Our target is a ParB N-terminal domain-containing protein from Ruminococcus, and this sequence may be just one domain of it: MNTPQFDLGAMLSAPQTAIQQIPCDQLKPYHNHKFELYSGERLEDMVASIKENGVLSPIIVQPIEDGYEILIGHNRWNASKLAGLPTVPAIVKTGLTEDEAEMYVIESNVMQRGAPFPVK

The site combines the target's N-terminal segment with several helices, loops and strands, offering a mix of nonpolar patches, charged side chains and backbone groups. We start from an 88-residue, three-helix minibinder: SLLKKAIDALEKWFNEMMKDLLKRVKNKKSKKQAKALMNQYFDDIIDQVQANVIFLPDEIKKKLLEVFRKLLGEFKKFMKEIKKEFDQ

The two are predicted to dock like this:
């Protein structure tokens, strides 16, 4: 991965944890994920770009009993599976409350849905 | 101040992302490939900012996201210009 990484935590003496490669089959969508995944041309474009360029930055996940639950990056995870990648780069967040985890999921999906940029 | 440092970091990182994207998108052979790459950068930019601001104090978060919305406007203009170059 060669893209620049944004890390405000380092400024607050709370830098991000190391990036891990997590098998796609150990990743599960957030249990209360209410927003639709990409489909059609948007999904096809994402899959093609991941095949050509890889996943550019890690997804955000939290541990659960049987693997990891996705907080940010559901579309990249879905497209990575369709692209045939064995693993996805991820940052593991631990110790989140239910409300904190839900904030990650809700804000990420609202931002992308409220600005459906690539269709136009 | 912490807010000013956060804004400077966001702007610097965003400019680095745009330079990185420009370098890579110029090597694409088709509008479809360029569109797909730019869409992945768009999602990455949004996800990285959201992951870093979620738990900031509300006043700092609001102001930082105001700056980010302007930067996203610049990104949209960039994507439009690149797509136009492939139409010519």
């Amino acid at each position: 991965m060669n893209t620049p990484q944004f890390d405000l935590g380092a400024m607050l003496s709370a830098p991000q944890t190391a990036i891990q490669q997590i098998p796609c089959d150990q990743l599960k969508p957030y249990h209360n994920h209410k927003f639709e995944l990409y489909s059609g041309e948007r999904l096809e474009d994402m899959v093609a770009s991941i095949k050509e360029n890889g996943v550019l930055s890690p997804i955000i996940v939290q541990p659960i009993e049987d693997g990891y639950e996705i907080l940010i990056g559901h579309n990249r995870w879905n497209a990575s599976k369709l692209a045939g990648l064995p693993t996805v780069p991820a940052i593991v967040k631990t110790g989140l409350t239910e409300d904190e985890a839900e904030m990650y999921v809700i804000e990420s999906n609202v931002m992308q849905r409220g600005a459906p940029f690539p269709v136009k | 101040s912490l807010l000013k440092k956060a804004i400077d970091a966001l702007e610097k990182w965003f400019n680095e992302m745009m330079k990185d994207l420009l370098k890579r998108v110029k090597n694409k052979k088709s509008k479809k490939q360029a569109k797909a790459l730019m869409n992945q950068y768009f999602d990455d930019i949004i996800d990285q900012v959201q992951a870093n601001v979620i738990f900031l104090p509300d006043e700092i978060k609001k102001k930082l996201l105001e700056v980010f919305r302007k930067l996203l406007g610049e990104f949209k203009k960039f994507m439009k210009e690149i797509k136009k170059e492939f139409d010519q």

All the structures and binding effects I describe are computed, and none has been measured. Substitutions are always in the binder, and each set is made on the best sequence so far, which I call the working design.

We begin with E16R, M17A, Q48N and M79A, and predicted binding is about the same. The binder's Gln48, on helix 2, hydrogen-bonds to the target backbone at Pro4 and Phe6, while the shorter asparagine keeps only the Phe6 bond. The other three positions loosen their hold on the target's Pro4 or Phe117. New packing elsewhere may compensate, and we keep the starting sequence.

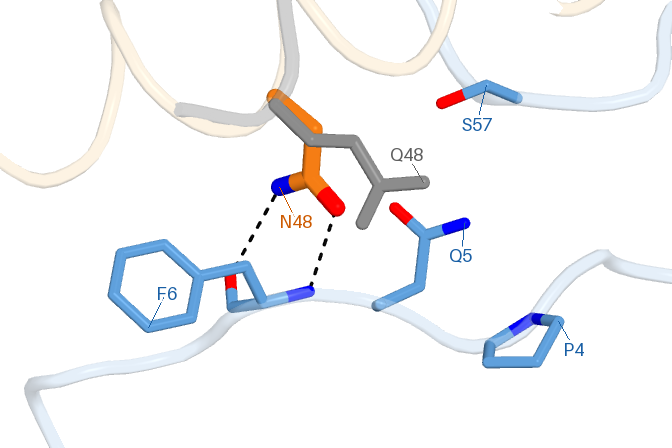
Q48N is shown beside the target's Pro4, Gln5 and Phe6, with the old side chain gray, the new one orange and target residues blue. The close-ups each come from a single predicted structure, whose polar contacts are dashed; a bond that most other predictions lack is treated as absent in the text.

Next come R24N, K28S, Q50R and L56F, which leave the design roughly level by the score. The binder's Arg50 forms a salt bridge with the target's Glu107, but sits near the like charge of the target's Arg113. Removing the binder's Lys28 costs a salt bridge and a hydrogen bond to the target's Glu52 and Asn53. Gains and losses plausibly cancel, and nothing is carried forward.

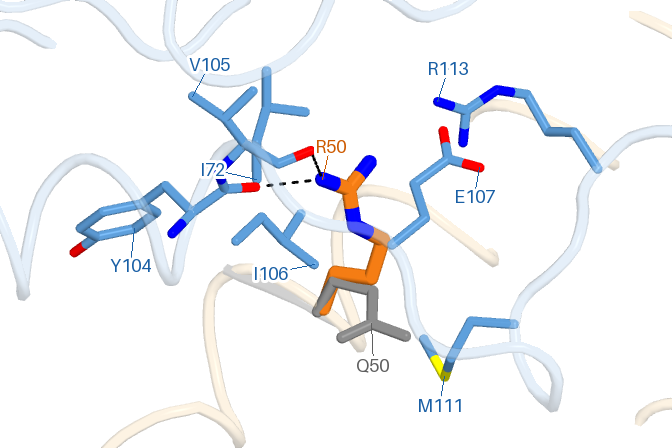
Q50R is shown with the target's Ile72, Glu107, Met111 and Arg113.

With L2V, R24E, Q48F and L56F, the design is expected to be a far weaker binder. No reliable complex emerges, so I can reason only from the old contacts. Phenylalanine lacks the amide through which the binder's Gln48 holds the target backbone, a possible cause, although four substitutions arrive together.

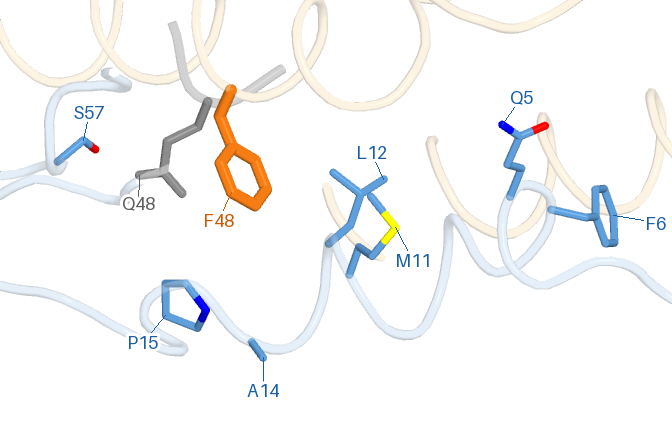
Q48F appears with the target's Gln5, Phe6 and Ser57.

Now take I54V and F55L, which together are expected to enhance affinity. Both sit in the loop after helix 2. Before and after, both rest against the target's Met103 and Tyr104, with position 55 also reaching its Glu100. Smaller nonpolar side chains may fit more comfortably, but the contacts themselves don't explain the gain. This becomes the working design.

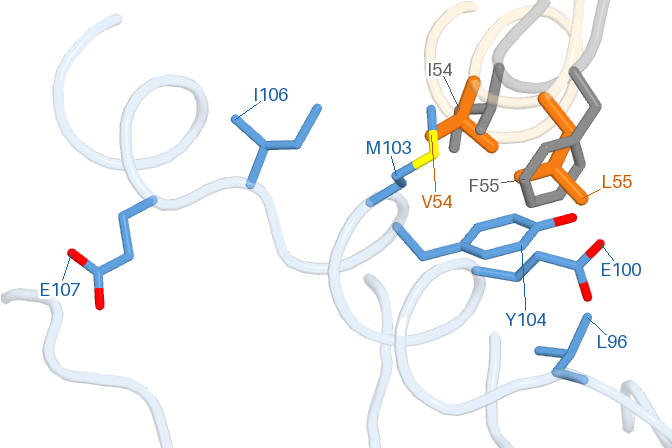
I54V and F55L are drawn with the target's Glu100, Met103 and Tyr104.

Adding A36N, F42E and D44W gives a design far inferior by the score. The binder's Asp44 hydrogen-bonds to the target's Ser57 and pairs with its Arg76. Tryptophan lies against the target's Leu56 and Ser57 but loses those polar bonds, and I suspect that bulk is a poor replacement. The binder's new Glu42 finds no lasting partner.

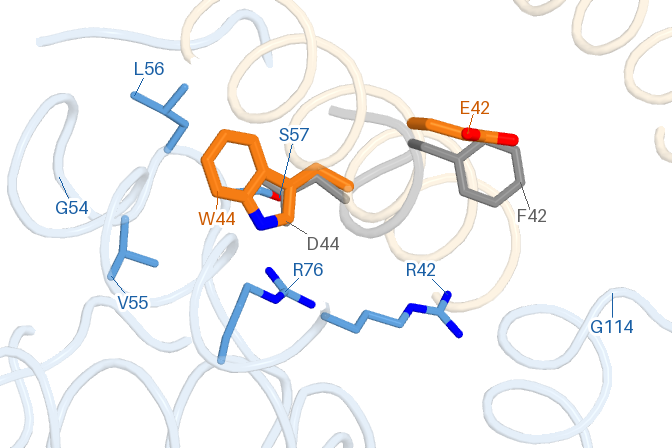
D44W and F42E appear with the target's Arg42, Leu56, Ser57 and Arg76.

For F42Y, Q48I, V54A and L56E, predicted binding is much weaker, and the binder cannot be placed with confidence. Isoleucine cannot make the side-chain hydrogen bonds of the binder's Gln48, alanine offers less surface to the target's Met103 and Tyr104, and glutamate would put a charge near its Leu8 and Leu12. Any of these could contribute.

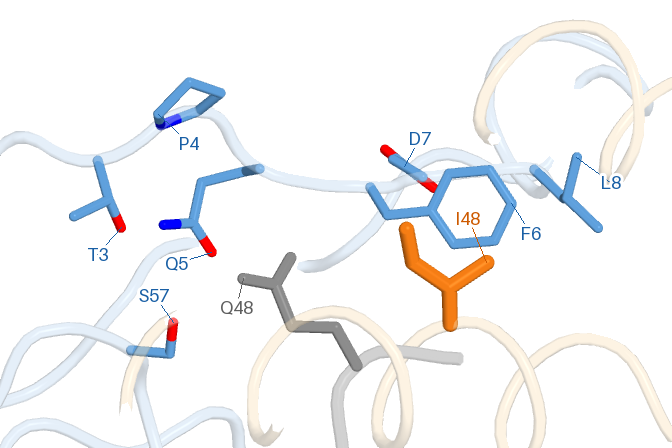
Q48I is laid onto the earlier design's pose, beside the target's Pro4, Gln5 and Phe6.

The combination L10K, Q50E, K61L and R69K is expected to reduce affinity sharply. Again the binding arrangement is uncertain. In the working design, Leu10 on helix 1 meets the target's Phe6, while the other three positions make little or no contact. A charged lysine against that aromatic ring is one plausible problem.

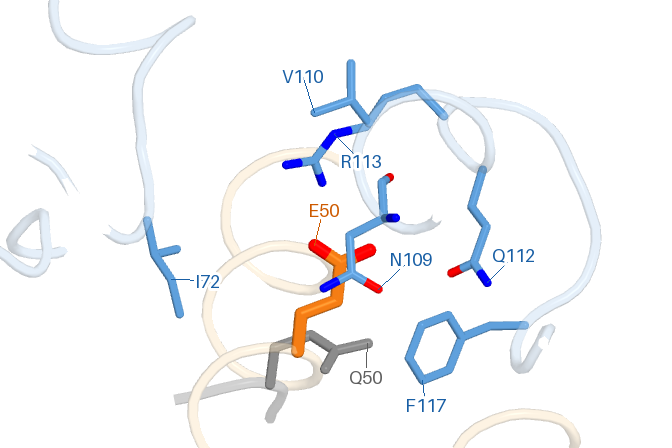
Q50E is overlaid on the earlier pose, with the target's Ile72, Gln112 and Arg113.

Then we have L37G, A51R, N52G and L64Y, and this design is far inferior by the score, with no trustworthy structure. The binder's small Ala51 sits against the target's Ile60, where arginine may not fit. The glycines also remove side chains that contact the target's Asn53, Phe6 and Leu8, but these effects can't be separated.

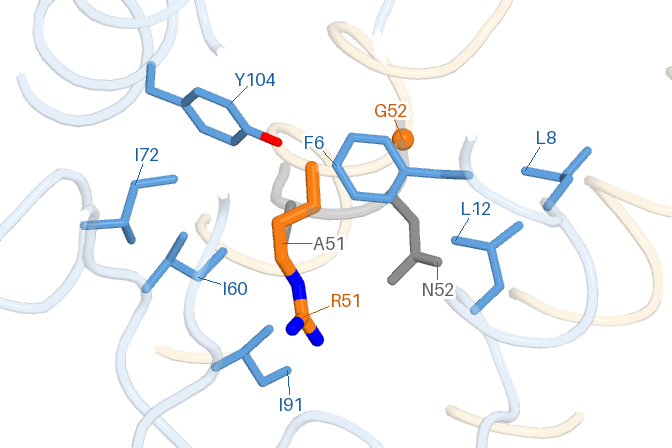
A51R and N52G are shown with the target's Phe6, Leu8, Ile60 and Ile72.

Pairing I46K with Q50T makes predicted binding far weaker. In the working design, Ile46 has no steady partner and Gln50 only grazes the target's Ile72. There is little to lose and no dependable new complex to inspect, so the contacts leave this result unexplained.

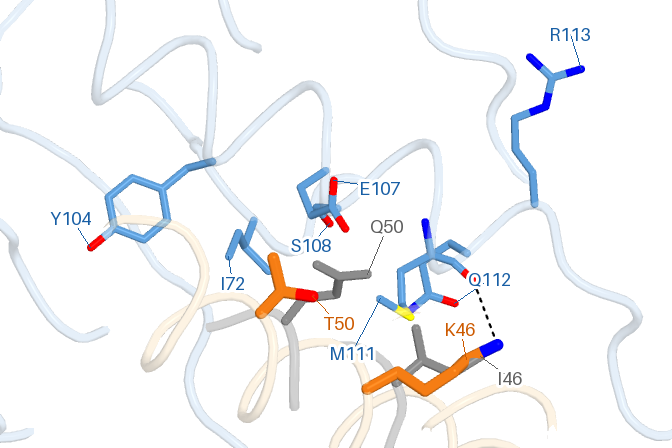
I46K and Q50T appear with the target's Ile72, Glu107, Met111 and Gln112.

A design carrying A6M, N27K, Q33K and I46K is expected to be a stronger binder. Where the binder's Ala6 only brushes the target's Leu8 and Met11, methionine packs against both and its Leu12, as suits a long, flexible, nonpolar side chain. The binder's Lys46 lies along the target's Met111 and Gln112 and hydrogen-bonds to the latter, which also gains bonds from the binder's Asp43 and Asp47. Positions 27 and 33 make little or no contact, so 6 and 46 are the likelier contributors, though neither is isolated. All four substitutions enter the working design.

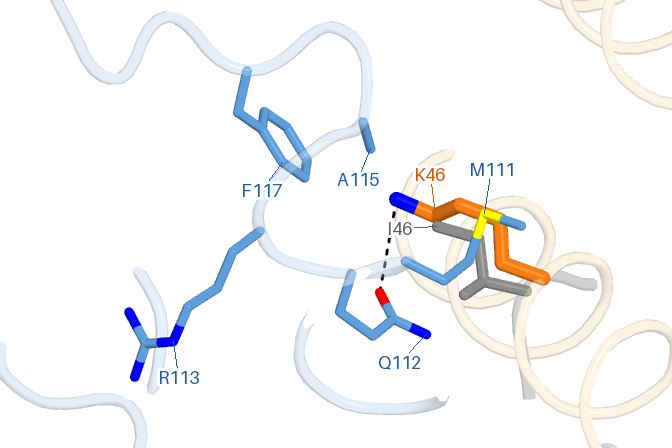
I46K is drawn beside the target's Met111, Gln112 and Arg113.

On helix 1, K5L, E16V and M17Y are expected to reduce affinity. The partners stay the same: the target's Met11 for position 5, and its Pro4 for 16 and 17. Farther away, the binder's Asp44 loses packing and a backbone hydrogen bond with the target's Ser57. The cost may therefore be indirect, since the local contacts don't account for it.

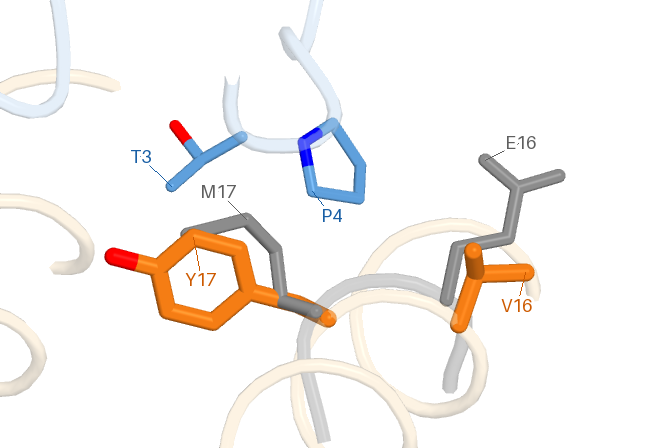
E16V and M17Y are shown with the target's Thr3 and Pro4.

With M6N, Q40H, V49I and A51L, predicted binding is much weaker. The binder shifts, and its Leu10 and Trp13 lose their respective contacts with the target's Phe6 and Pro4. Asparagine at position 6 finds backbone hydrogen bonds but gives up the target's Met11 and Leu12. Histidine at 40 keeps a bond to the target's Ser49 and loses the one to its Gly54, while isoleucine at 49 loses contact. Leucine at 51 touches more of the target than alanine does, and its bulk may help displace the binder.

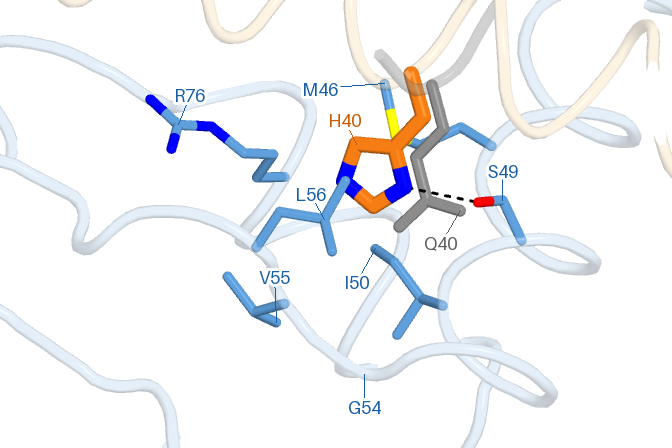
Q40H appears with the target's Met46, Ser49, Gly54 and Leu56.

The design with A36I, D44E and V49L is far inferior by the score. Glutamate at 44 still bonds to the target's Ser57 and Arg76, and isoleucine at 36 adds packing. However, position 49 leaves the target's Phe6, and the binder's Asp43 and Lys46 lose contacts with the target's Gln112. Perhaps these larger side chains disturb how helix 2 sits, even with charge preserved.

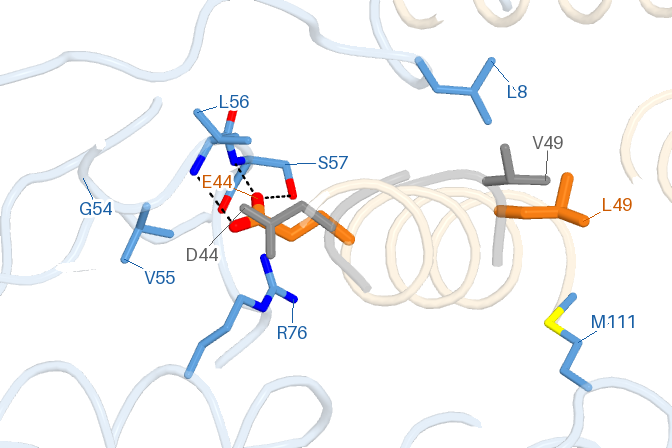
D44E and V49L are drawn with the target's Leu8, Ser57, Arg76 and Met111.

Now consider N15K, Q50T and N52G, which give a design superior by the score. Threonine at 50 keeps glutamine's contacts with the target's Glu107 and Ser108 and trades its Met111 for Ile72, a reasonable neighbor for a methyl group. Glycine at 52 gives up hydrogen bonds to the target backbone at Phe6 and Leu8, and position 15 has no steady contact either way. The contacts explain this gain only in part. We carry all three forward. Notice that Q50T, N52G and I46K have each appeared in designs predicted to be far weaker, so their effects seem to depend on context.

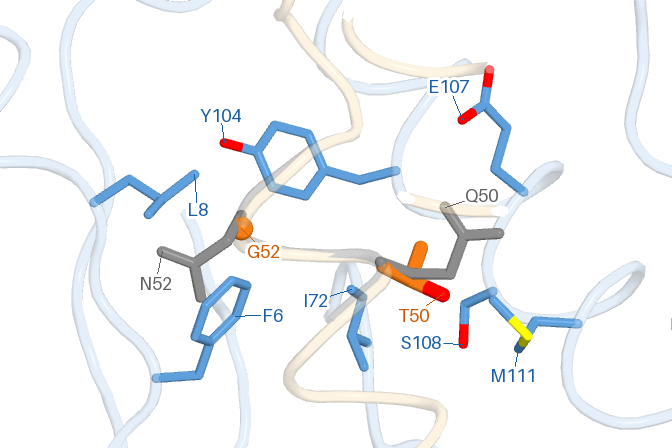
Q50T and N52G are shown with the target's Phe6, Leu8, Ile72 and Glu107.

Introducing M17L, L37R, D47A and Q48K is expected to reduce affinity greatly, and yields no convincing complex. The binder's Asp47 forms a salt bridge with the target's Arg76 and hydrogen bonds with its Ser108 and Gln112, none of which alanine's side chain can make. The binder also loses its Gln48 amide. Disrupting these neighboring polar networks is a likely explanation, though the other substitutions may contribute.

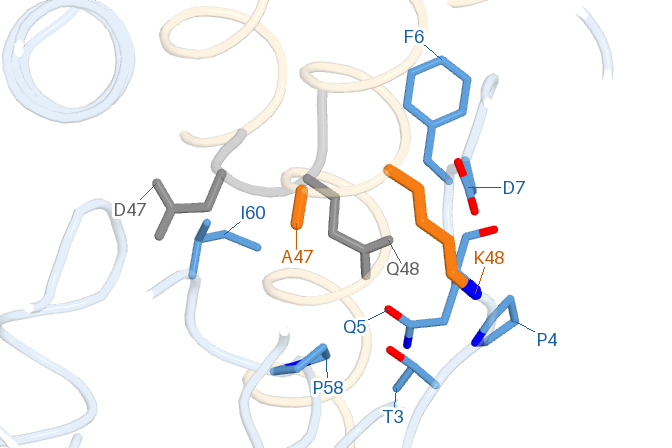
D47A and Q48K are laid onto the earlier pose, with the target's Pro4, Gln5, Phe6 and Ile60.

With Q40L and L65A, we expect a weaker binder. Leucine at 40 packs against the target's Met46 and Leu56, but sacrifices glutamine's hydrogen bonds to its Ser49 and Gly54. On helix 3, position 65 loses only a glancing contact with the target's Met111. The lost hydrogen bonds seem the likelier cause, and the working design stands.

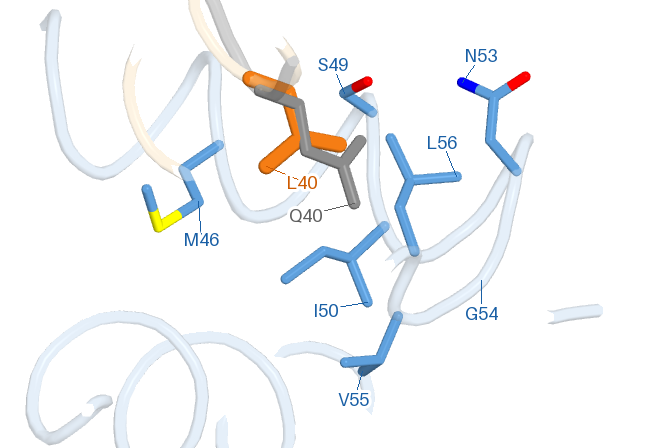
Q40L is shown with the target's Met46, Ser49, Gly54 and Leu56.

The best design overall therefore carries A6M, N15K, N27K, Q33K, I46K, Q50T, N52G, I54V and F55L. It is far superior to the start by the score, and its interface is confidently predicted. Here is its sequence: SLLKKMIDALEKWFKEMMKDLLKRVKKKKSKKKAKALMNQYFDDIKDQVTAGVVLLPDEIKKKLLEVFRKLLGEFKKFMKEIKKEFDQ

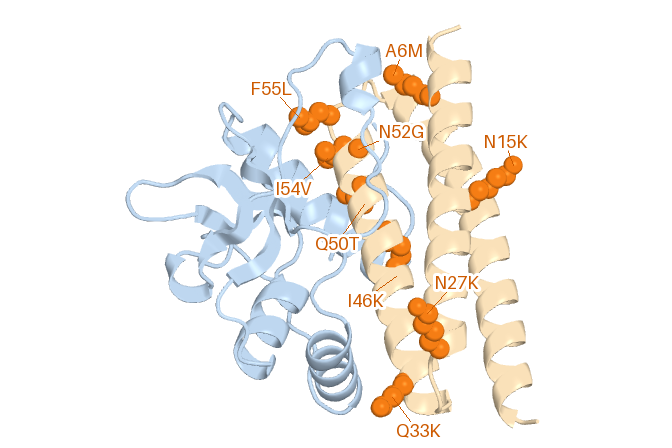
The whole final complex shows the target in pale blue and the binder in pale orange, with side chains that differ from the start as orange spheres.

So what does this target want? Because substitutions come in groups, the preferences at single positions are inferences. The predictions favor a polar center on binder helix 2: glutamine at 40 for the target's Ser49 and Gly54, aspartates at 43, 44 and 47 for its Arg42, Ser57 and Arg76, and an amide at 48 for its N-terminal backbone. In a suitable context, lysine at 46 engages the target's Gln112 and threonine at 50 meets its Ile72.

Around that center, the predictions favor nonpolar side chains of the proper size. The binder's Met6, Leu10 and Trp13 cover the target's N-terminal segment, a small alanine at 51 faces the target's Ile60, and valine and leucine at 54 and 55 meet its Met103 and Tyr104. They argue against combinations that strip the hydrogen-bonding groups from 40, 44, 47 or 48, enlarge 44, 49 or 51, or put polar or charged side chains at 6 or 10.